Mutating a nanobody against ribosomal protein uS10

The surface covered by the starting nanobody lay near the C-terminus of eukaryotic uS10, a protein of the small ribosomal subunit. It comprised the end of a helix, a loop and a β-strand. All structures and binding outcomes here were computed, not measured.

Target: MSAPPIKPTKTAETEGEVIHRIRITLTSRNVQAVEKVCAELKNKALDKNLKVSGPVRMPTKILKLLVRKSPCGEGTNTYDRFQMRIHKRVLDLHSPSEVVRQLTNISIDAGVDVEVIIAN

Starting nanobody: QVQLVESGGGLVQPGGSLRLSCAASGFTFSSYNMNWYRQVPGQGLEWVTSITTGLIKIYADSVKGRFTVSRDNPKSTVSLQMNSLKPEDTGVYYCMAQGADNPYDKHWGQGTQVTVSS

Backbone model:
């Protein structure tokens, strides 16, 4: 009844020749780091003769935190403001999924978050 | 001897959340890209998400924004946080390790059942 857990690997791997629309999203608090990783990914994609669009700079997200200035209750309506900026870049490319695996096999600077979406 | 053991599956209502975990042993975990696949009843095996040795997270379009993959190299585990679950997410979820330098070096777990149902 239950089949062995061995999957039909041909089905999953043979689609590696299909060209997918791929979106790579990079975010970081460090603008220089995000630009460096973006450039590295773009250069690698161009070296493999892929169609690349971007990077597109998305609006910087500003996170704000208000902290009361006085722990003792005096001046209870005064606040310190803290801000953090989150920089976001988007690259679009068209590639077989196997090539994407090769592109994403890179070393990423600390503090950069990279997410890849593979569309059909 | 290589082992991948999935856990965290179960029955959950639509809109619910589950967190799957995969514990690895018998190989250098940090040198492998980690993958989640699912077997949906009546359909073939479907790739869901991957996390590379460089911590790049890759998602299928069908799960973007709902699933989050992560890995903990010191503990040799990979996790899949599944939010906003739909009945279409029902299936057996498999963890798969693939050598970063050798795409033919693959190891599969036995799977964990996830059922999303009212």
């Amino acid at each position: 009844m239950s089949a062995p857990p061995i999957k039909p690997t041909k089905t999953a791997e043979t689609e590696g020749e299909v060209i997918h629309r791929i979106r790579i999203t990079l975010t970081s608090r460090n603008v220089q780091a995000v630009e460096k990783v973006c450039a590295e990914l773009k250069n690698k994609a161009l070296d493999k003769n892929l169609k690349v669009s971007g990077p597109v700079r998305m609006p910087t997200k500003i996170l704000k935190l208000l902290v009361r200035k006085s722990p003792c209750g005096e001046g209870t309506n005064t606040y310190d403001r803290f801000q953090m900026r989150i920089h976001k870049r988007v690259l679009d490319l068209h590639s077989p999924s196997e090539v994407v695996r090769q592109l994403t096999n890179i070393s990423i600077d600390a503090g950069v978050d990279v997410e890849v979406i593979i569309a059909n | 001897q290589v082992q991948l053991v999935e856990s965290g599956g179960g029955l959950v209502q639509p809109g619910g959340s589950l967190r799957l975990s995969c514990a690895a042993s018998g190989f250098t975990f940090s040198s492998y890209n980690m993958n989640w696949y699912r077997q949906v009843p009546g359909q073939g095996l479907e790739w869901v998400t991957s996390i590379t040795t460089g911590l790049i997270k890759i998602y299928a379009d069908s799960v973007k924004g709902r699933f989050t993959v992560s890995r903990d190299n010191p503990k040799s585990t990979v996790s899949l946080q599944m939010n906003s679950l739909k009945p279409e997410d029902t299936g057996v979820y498999y963890c798969m390790a693939q050598g970063a330098d050798n795409p033919y070096d693959k190891h599969w777990g036995q799977g964990t059942q996830v059922t999303v149902s009212s």

Numbering runs sequentially along each chain, without an antibody scheme. At the outset, binder residues K57, Y59 and D61 made backbone hydrogen bonds along the target strand from V114 to I118, and the backbone of binder A100 bonded to target N105. Each step mutated the running best, initially this design.

1. The first step was G54→N + I58→R + Y59→F + P103→S. In CDR2, G54 had grazed target I106 and I108, I58 had rested against target T104, V116 and I118, and Y59 had lain against target I117. P103 in CDR3 had no steady contact. Binding dropped sharply, per the model, and the starting design stayed. No reliable pose emerged. A charged arginine on a largely hydrophobic patch was one plausible cause, but none of the mutations was isolated.

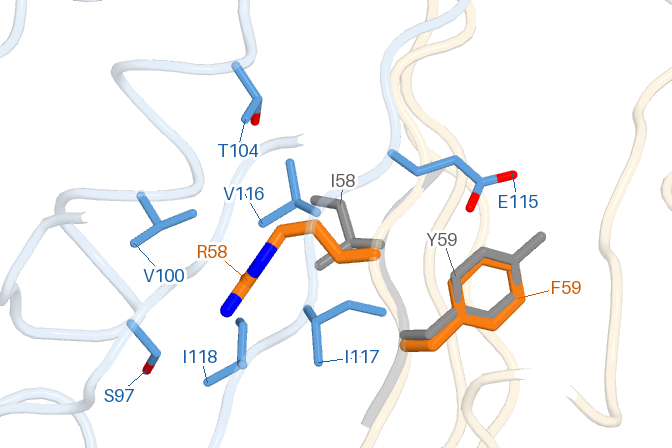
I58→R and Y59→F laid onto the earlier pose near target T104 and V116 to I118, with old side chains gray, new ones orange and target residues blue. The close-ups each come from a single predicted structure, whose polar contacts are dashed; the discussion ignores those that don't recur across predictions.

2. Next came S31→K + Q98→E. S31 in CDR1 had no lasting contact, while Q98 in CDR3 had brushed target R101. Predicted affinity came out ahead, making this the running best. E98 formed a salt bridge with target R101, and K31 found no partner. Putting an acid opposite that arginine was the likelier explanation, though the two mutations were not separated.

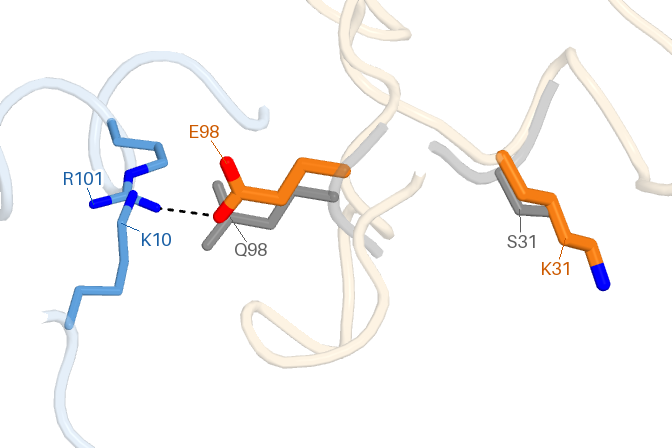
Q98→E and S31→K, with target K10 and R101.

3. Y104→W enlarged a CDR3 residue that had no steady hold on the target. Relative to the running best, modelled binding was essentially unchanged, and tyrosine stayed. Tryptophan made no stable contact either, so its extra surface apparently went unused.

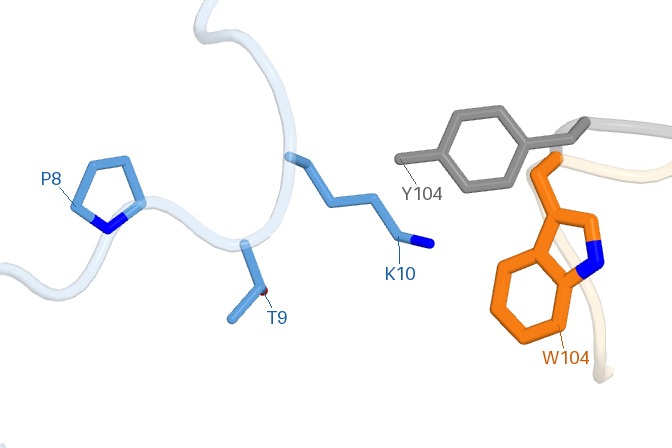
Y104→W, with target P8, T9 and K10.

4. I56→F replaced a CDR2 side chain nestled among target T104, I106, I108 and V114. Binding fell, per the model, and the mutation was dropped. Phenylalanine kept those neighbors and also reached target L41. An added contact was thus no guarantee of a better fit; this hydrophobic hollow probably suited a branched side chain better than a rigid ring.

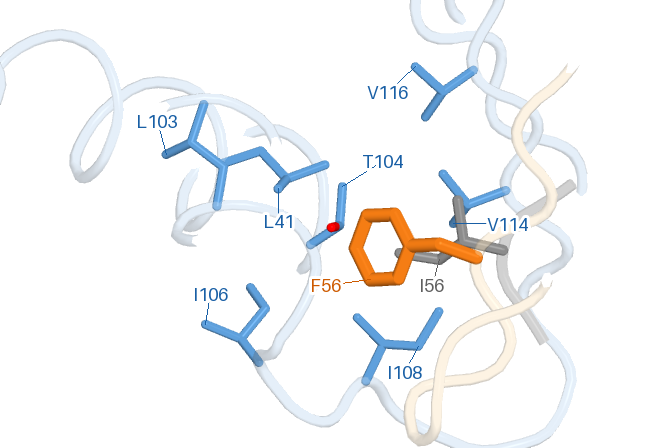
I56→F among target L41, T104, I106, I108 and V114.

5. Y59→V removed a ring that lay against target E115 and I117, at a position whose backbone bonded to target V116 and I118. Computed affinity came out far behind the running best, so tyrosine remained. The complex could no longer be placed with confidence. Valine generally suits strands, which suggested that backbone pairing also needed the ring's cover across the neighboring strand.

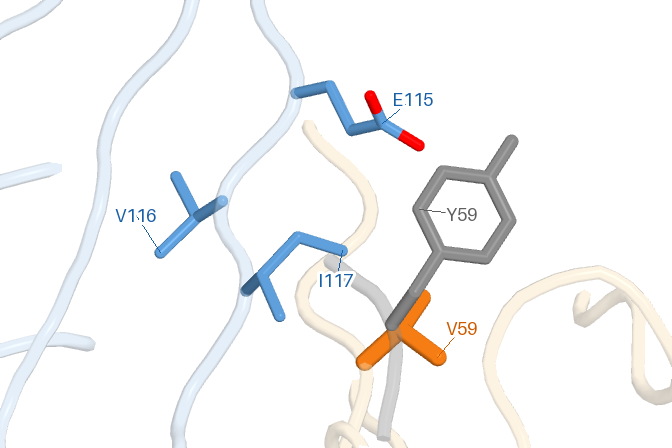
Y59→V, with target E115, V116 and I117.

6. In L55→K + K106→F, the CDR2 leucine had lightly touched target V114 and the CDR3 lysine had no regular partner. Predicted binding deteriorated, and neither mutation was kept. The pose shifted, with neither new residue holding a steady contact. The small loss at target V114 did not clearly explain the result.

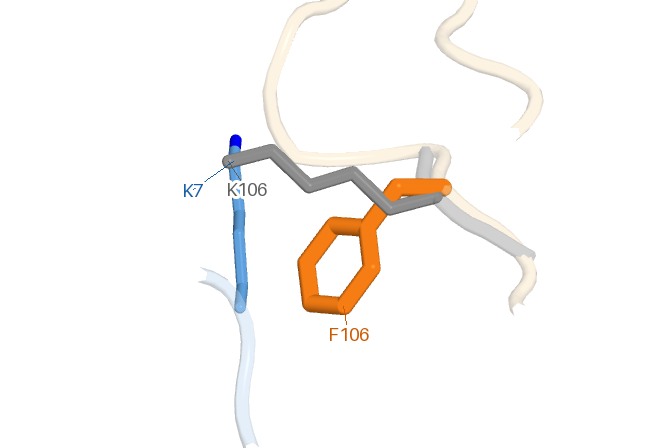
K106→F near target K7, with the old binder laid onto the new pose.

7. Y59→H put a smaller, more polar ring in place of the tyrosine covering target E115 and I117. The model showed weaker binding, so the running best stood. Histidine preserved the backbone bonds but lost both side-chain contacts. The pose moved, binder W47 met target R101, and the E98 salt bridge disappeared. As with valine, the tyrosine's packing seemed to be missed.

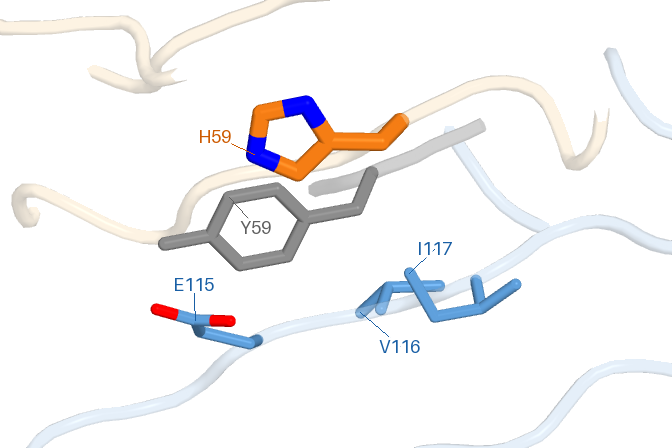
Y59→H, with target E115, V116 and I117.

8. E98→W exchanged the acid paired with target R101 for a large aromatic. Its predicted affinity trailed the running best, and glutamate stayed. Tryptophan settled against target P8 in a shifted pose. That contact apparently could not replace the charge pairing, which fitted the earlier comparison with glutamine.

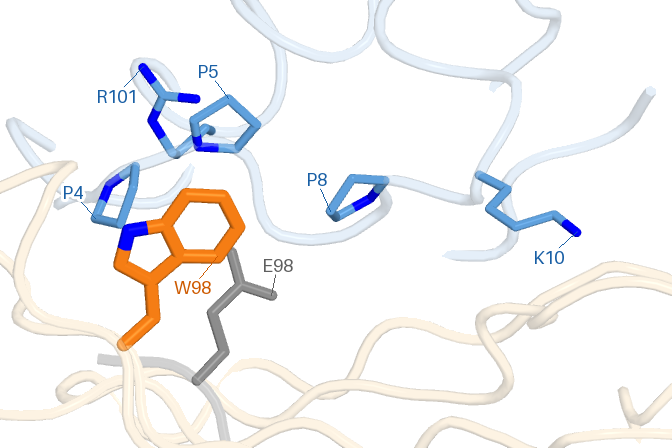
E98→W, with target P5, P8, K10 and R101.

9. Y104→F removed the hydroxyl from the CDR3 tyrosine, which still had no steady contact. Modelled binding stayed about level, and the mutation was not adopted. Phenylalanine, like tryptophan, engaged nothing. The E98 salt bridge also vanished for no evident reason, a caution against resting too much on one modelled contact.

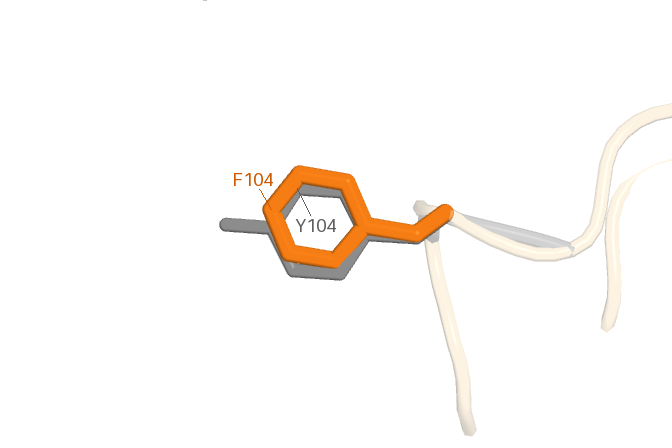
Y104→F, with the old binder laid onto the new pose and no target residue close enough to draw.

10. This step combined N33→D + T52→I + G54→L + Y59→W. N33 in CDR1 had skimmed target N105, T52 in CDR2 target T104, and G54 target I106 and I108; Y59 had covered target E115 and I117. Binding fell steeply, per the model, and the set was discarded. No dependable pose remained. Three CDR2 residues had grown at once, so crowding was plausible, but no single cause could be assigned.

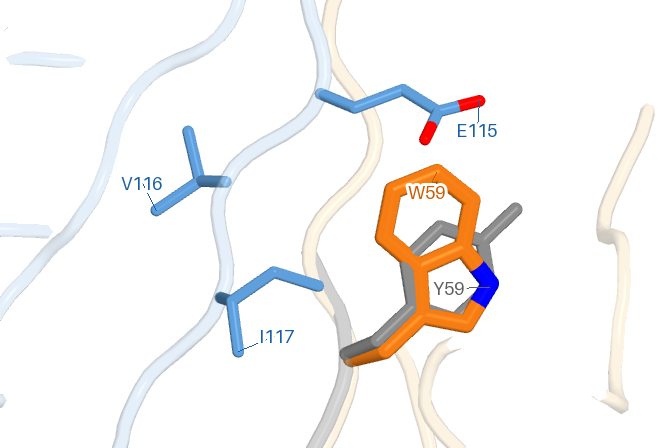
Y59→W laid onto the earlier pose beside target E115, V116 and I117.

11. K57→R changed a CDR2 residue that had held target V114 and V116 through backbone bonds alone. Computed affinity came out ahead, and this became the running best. Arginine kept those bonds and added salt bridges to target D113 and E115. The charge was the same, so the gain probably came from the reach and broad hydrogen-bonding face of its guanidinium group.

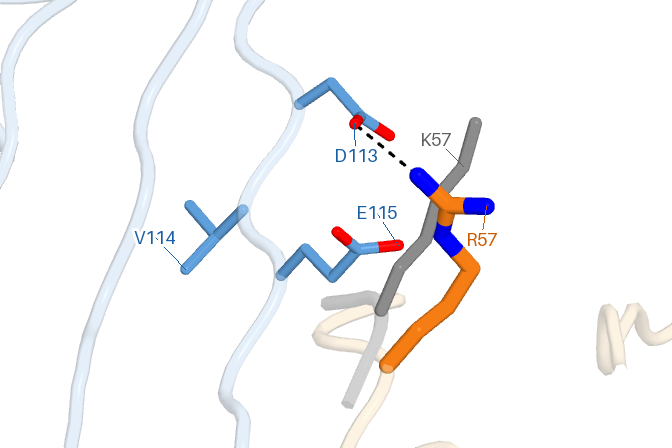
K57→R, with target D113, V114 and E115.

12. For N35→K + A100→F, N35 in CDR1 had been hydrogen-bonded to target R101, and the A100 backbone to target N105. Predicted binding held roughly steady, and the pair was not carried forward. K35 lost its contact, while F100 kept the backbone bond, which needs no particular side chain. Either both mutations mattered little or their effects cancelled.

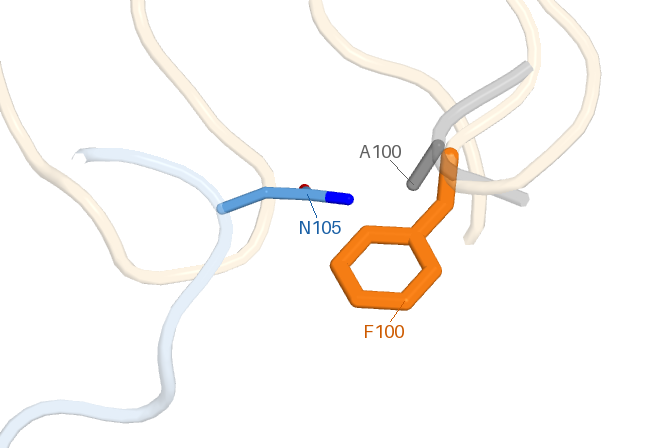
A100→F beside target N105.

13. I58→V trimmed one carbon from the side chain touching target T104, V116 and I118. Binding was about the same, per the model, and isoleucine stayed. Valine gave up target T104 but kept the two strand residues, suggesting that the helix contact was dispensable here.

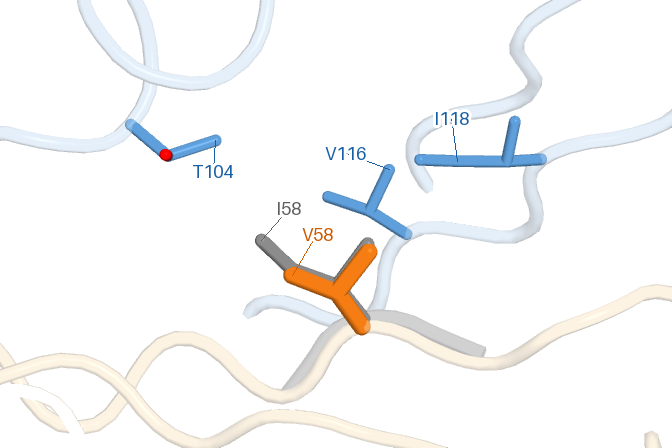
I58→V, with target T104, V116 and I118.

14. Then came S30→T + L55→G + I58→L + D105→V. S30 in CDR1 and D105 in CDR3 had no steady partners, L55 had grazed target V114, and I58 had touched target T104, V116 and I118. Predicted affinity moved ahead, and all four mutations entered the running best. T30 and V105 engaged nothing, G55 still grazed target V114, and L58 kept only target V116. These contacts did not explain the gain. Glycine may have eased the CDR2 turn, but it was never tested alone.

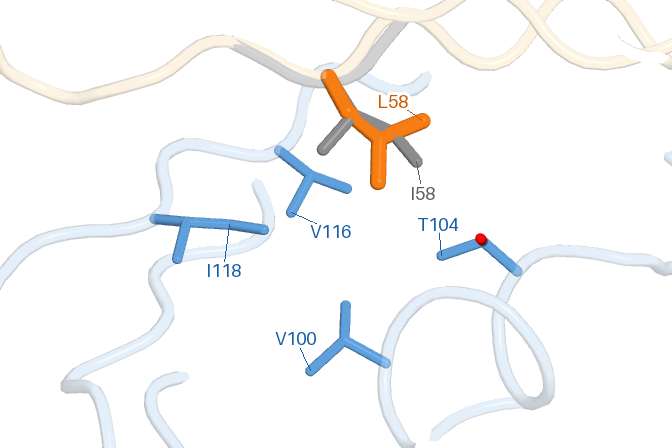
I58→L, with target V100, T104, V116 and I118.

15. G54→A + R57→K altered the glycine skimming target I106 and I108 and the arginine that now paired with target D113. Modelled binding deteriorated greatly, and both were rejected. A54 additionally brushed target S107, while K57 kept its backbone bonds but lost the salt bridge. That loss agreed with step 11, though alanine might also have strained the turn.

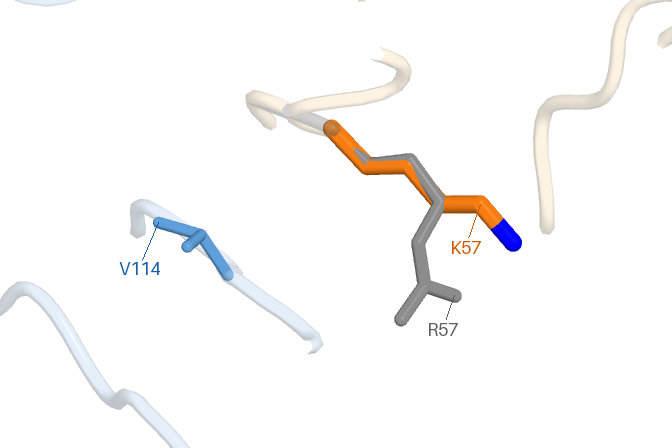
R57→K near target V114, with the old binder laid onto the new pose.

16. L58→A cut back the side chain resting on target V116. Binding dropped heavily, per the model, so leucine stayed. No trustworthy pose was found. Since isoleucine, valine and leucine had all reached target V116, alanine was probably too short to fill that space.

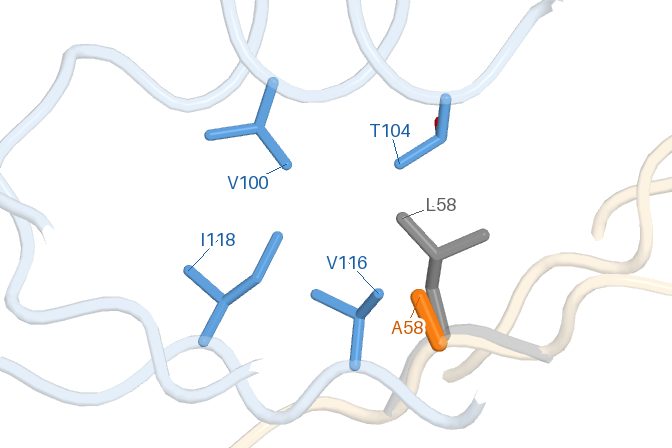
L58→A laid onto the earlier pose near target V100, T104, V116 and I118.

The overall best was the step 14 design, carrying S30→T + S31→K + L55→G + K57→R + I58→L + Q98→E + D105→V. It was predicted to bind far better than the start, with a confidently modelled interface.

Final nanobody: QVQLVESGGGLVQPGGSLRLSCAASGFTFTKYNMNWYRQVPGQGLEWVTSITTGGIRLYADSVKGRFTVSRDNPKSTVSLQMNSLKPEDTGVYYCMAEGADNPYVKHWGQGTQVTVSS

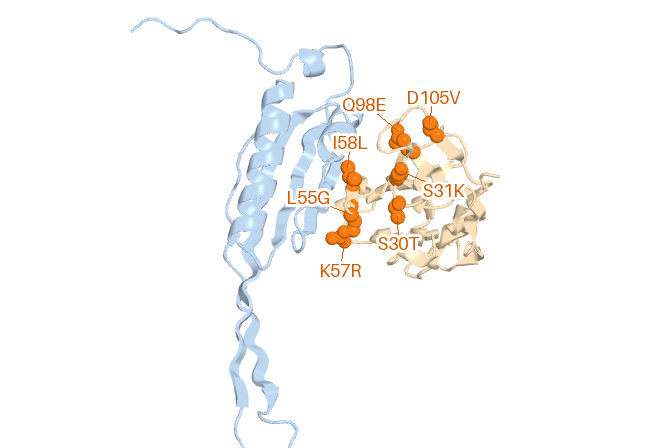
The final complex, with the target pale blue, the binder pale orange and side chains that differ from the start as orange spheres.

For this target, the predictions favor a binder that pairs its backbone with the strand from V114 to I118 and supports that pairing with fitted side chains. On the binder, that means isoleucine at 56 for the hydrophobic hollow, arginine at 57 for target D113, a medium aliphatic residue at 58 over target V116, and tyrosine at 59 across target E115 and I117. Framework W47, D61 and K64, never varied, extend the contact along target I117 to A119. On the helix side, the predictions favor glutamate at binder 98 facing target R101, which binder W47 and S50 also contacted in the final model.

They argue against phenylalanine at binder 56, alanine at 58, smaller residues at 59 and tryptophan at 98, and they give no reason to swap aromatics at 104. Glycine is the cautious choice at binder 54: every variant replacing it did far worse in the model, although each carried other mutations too.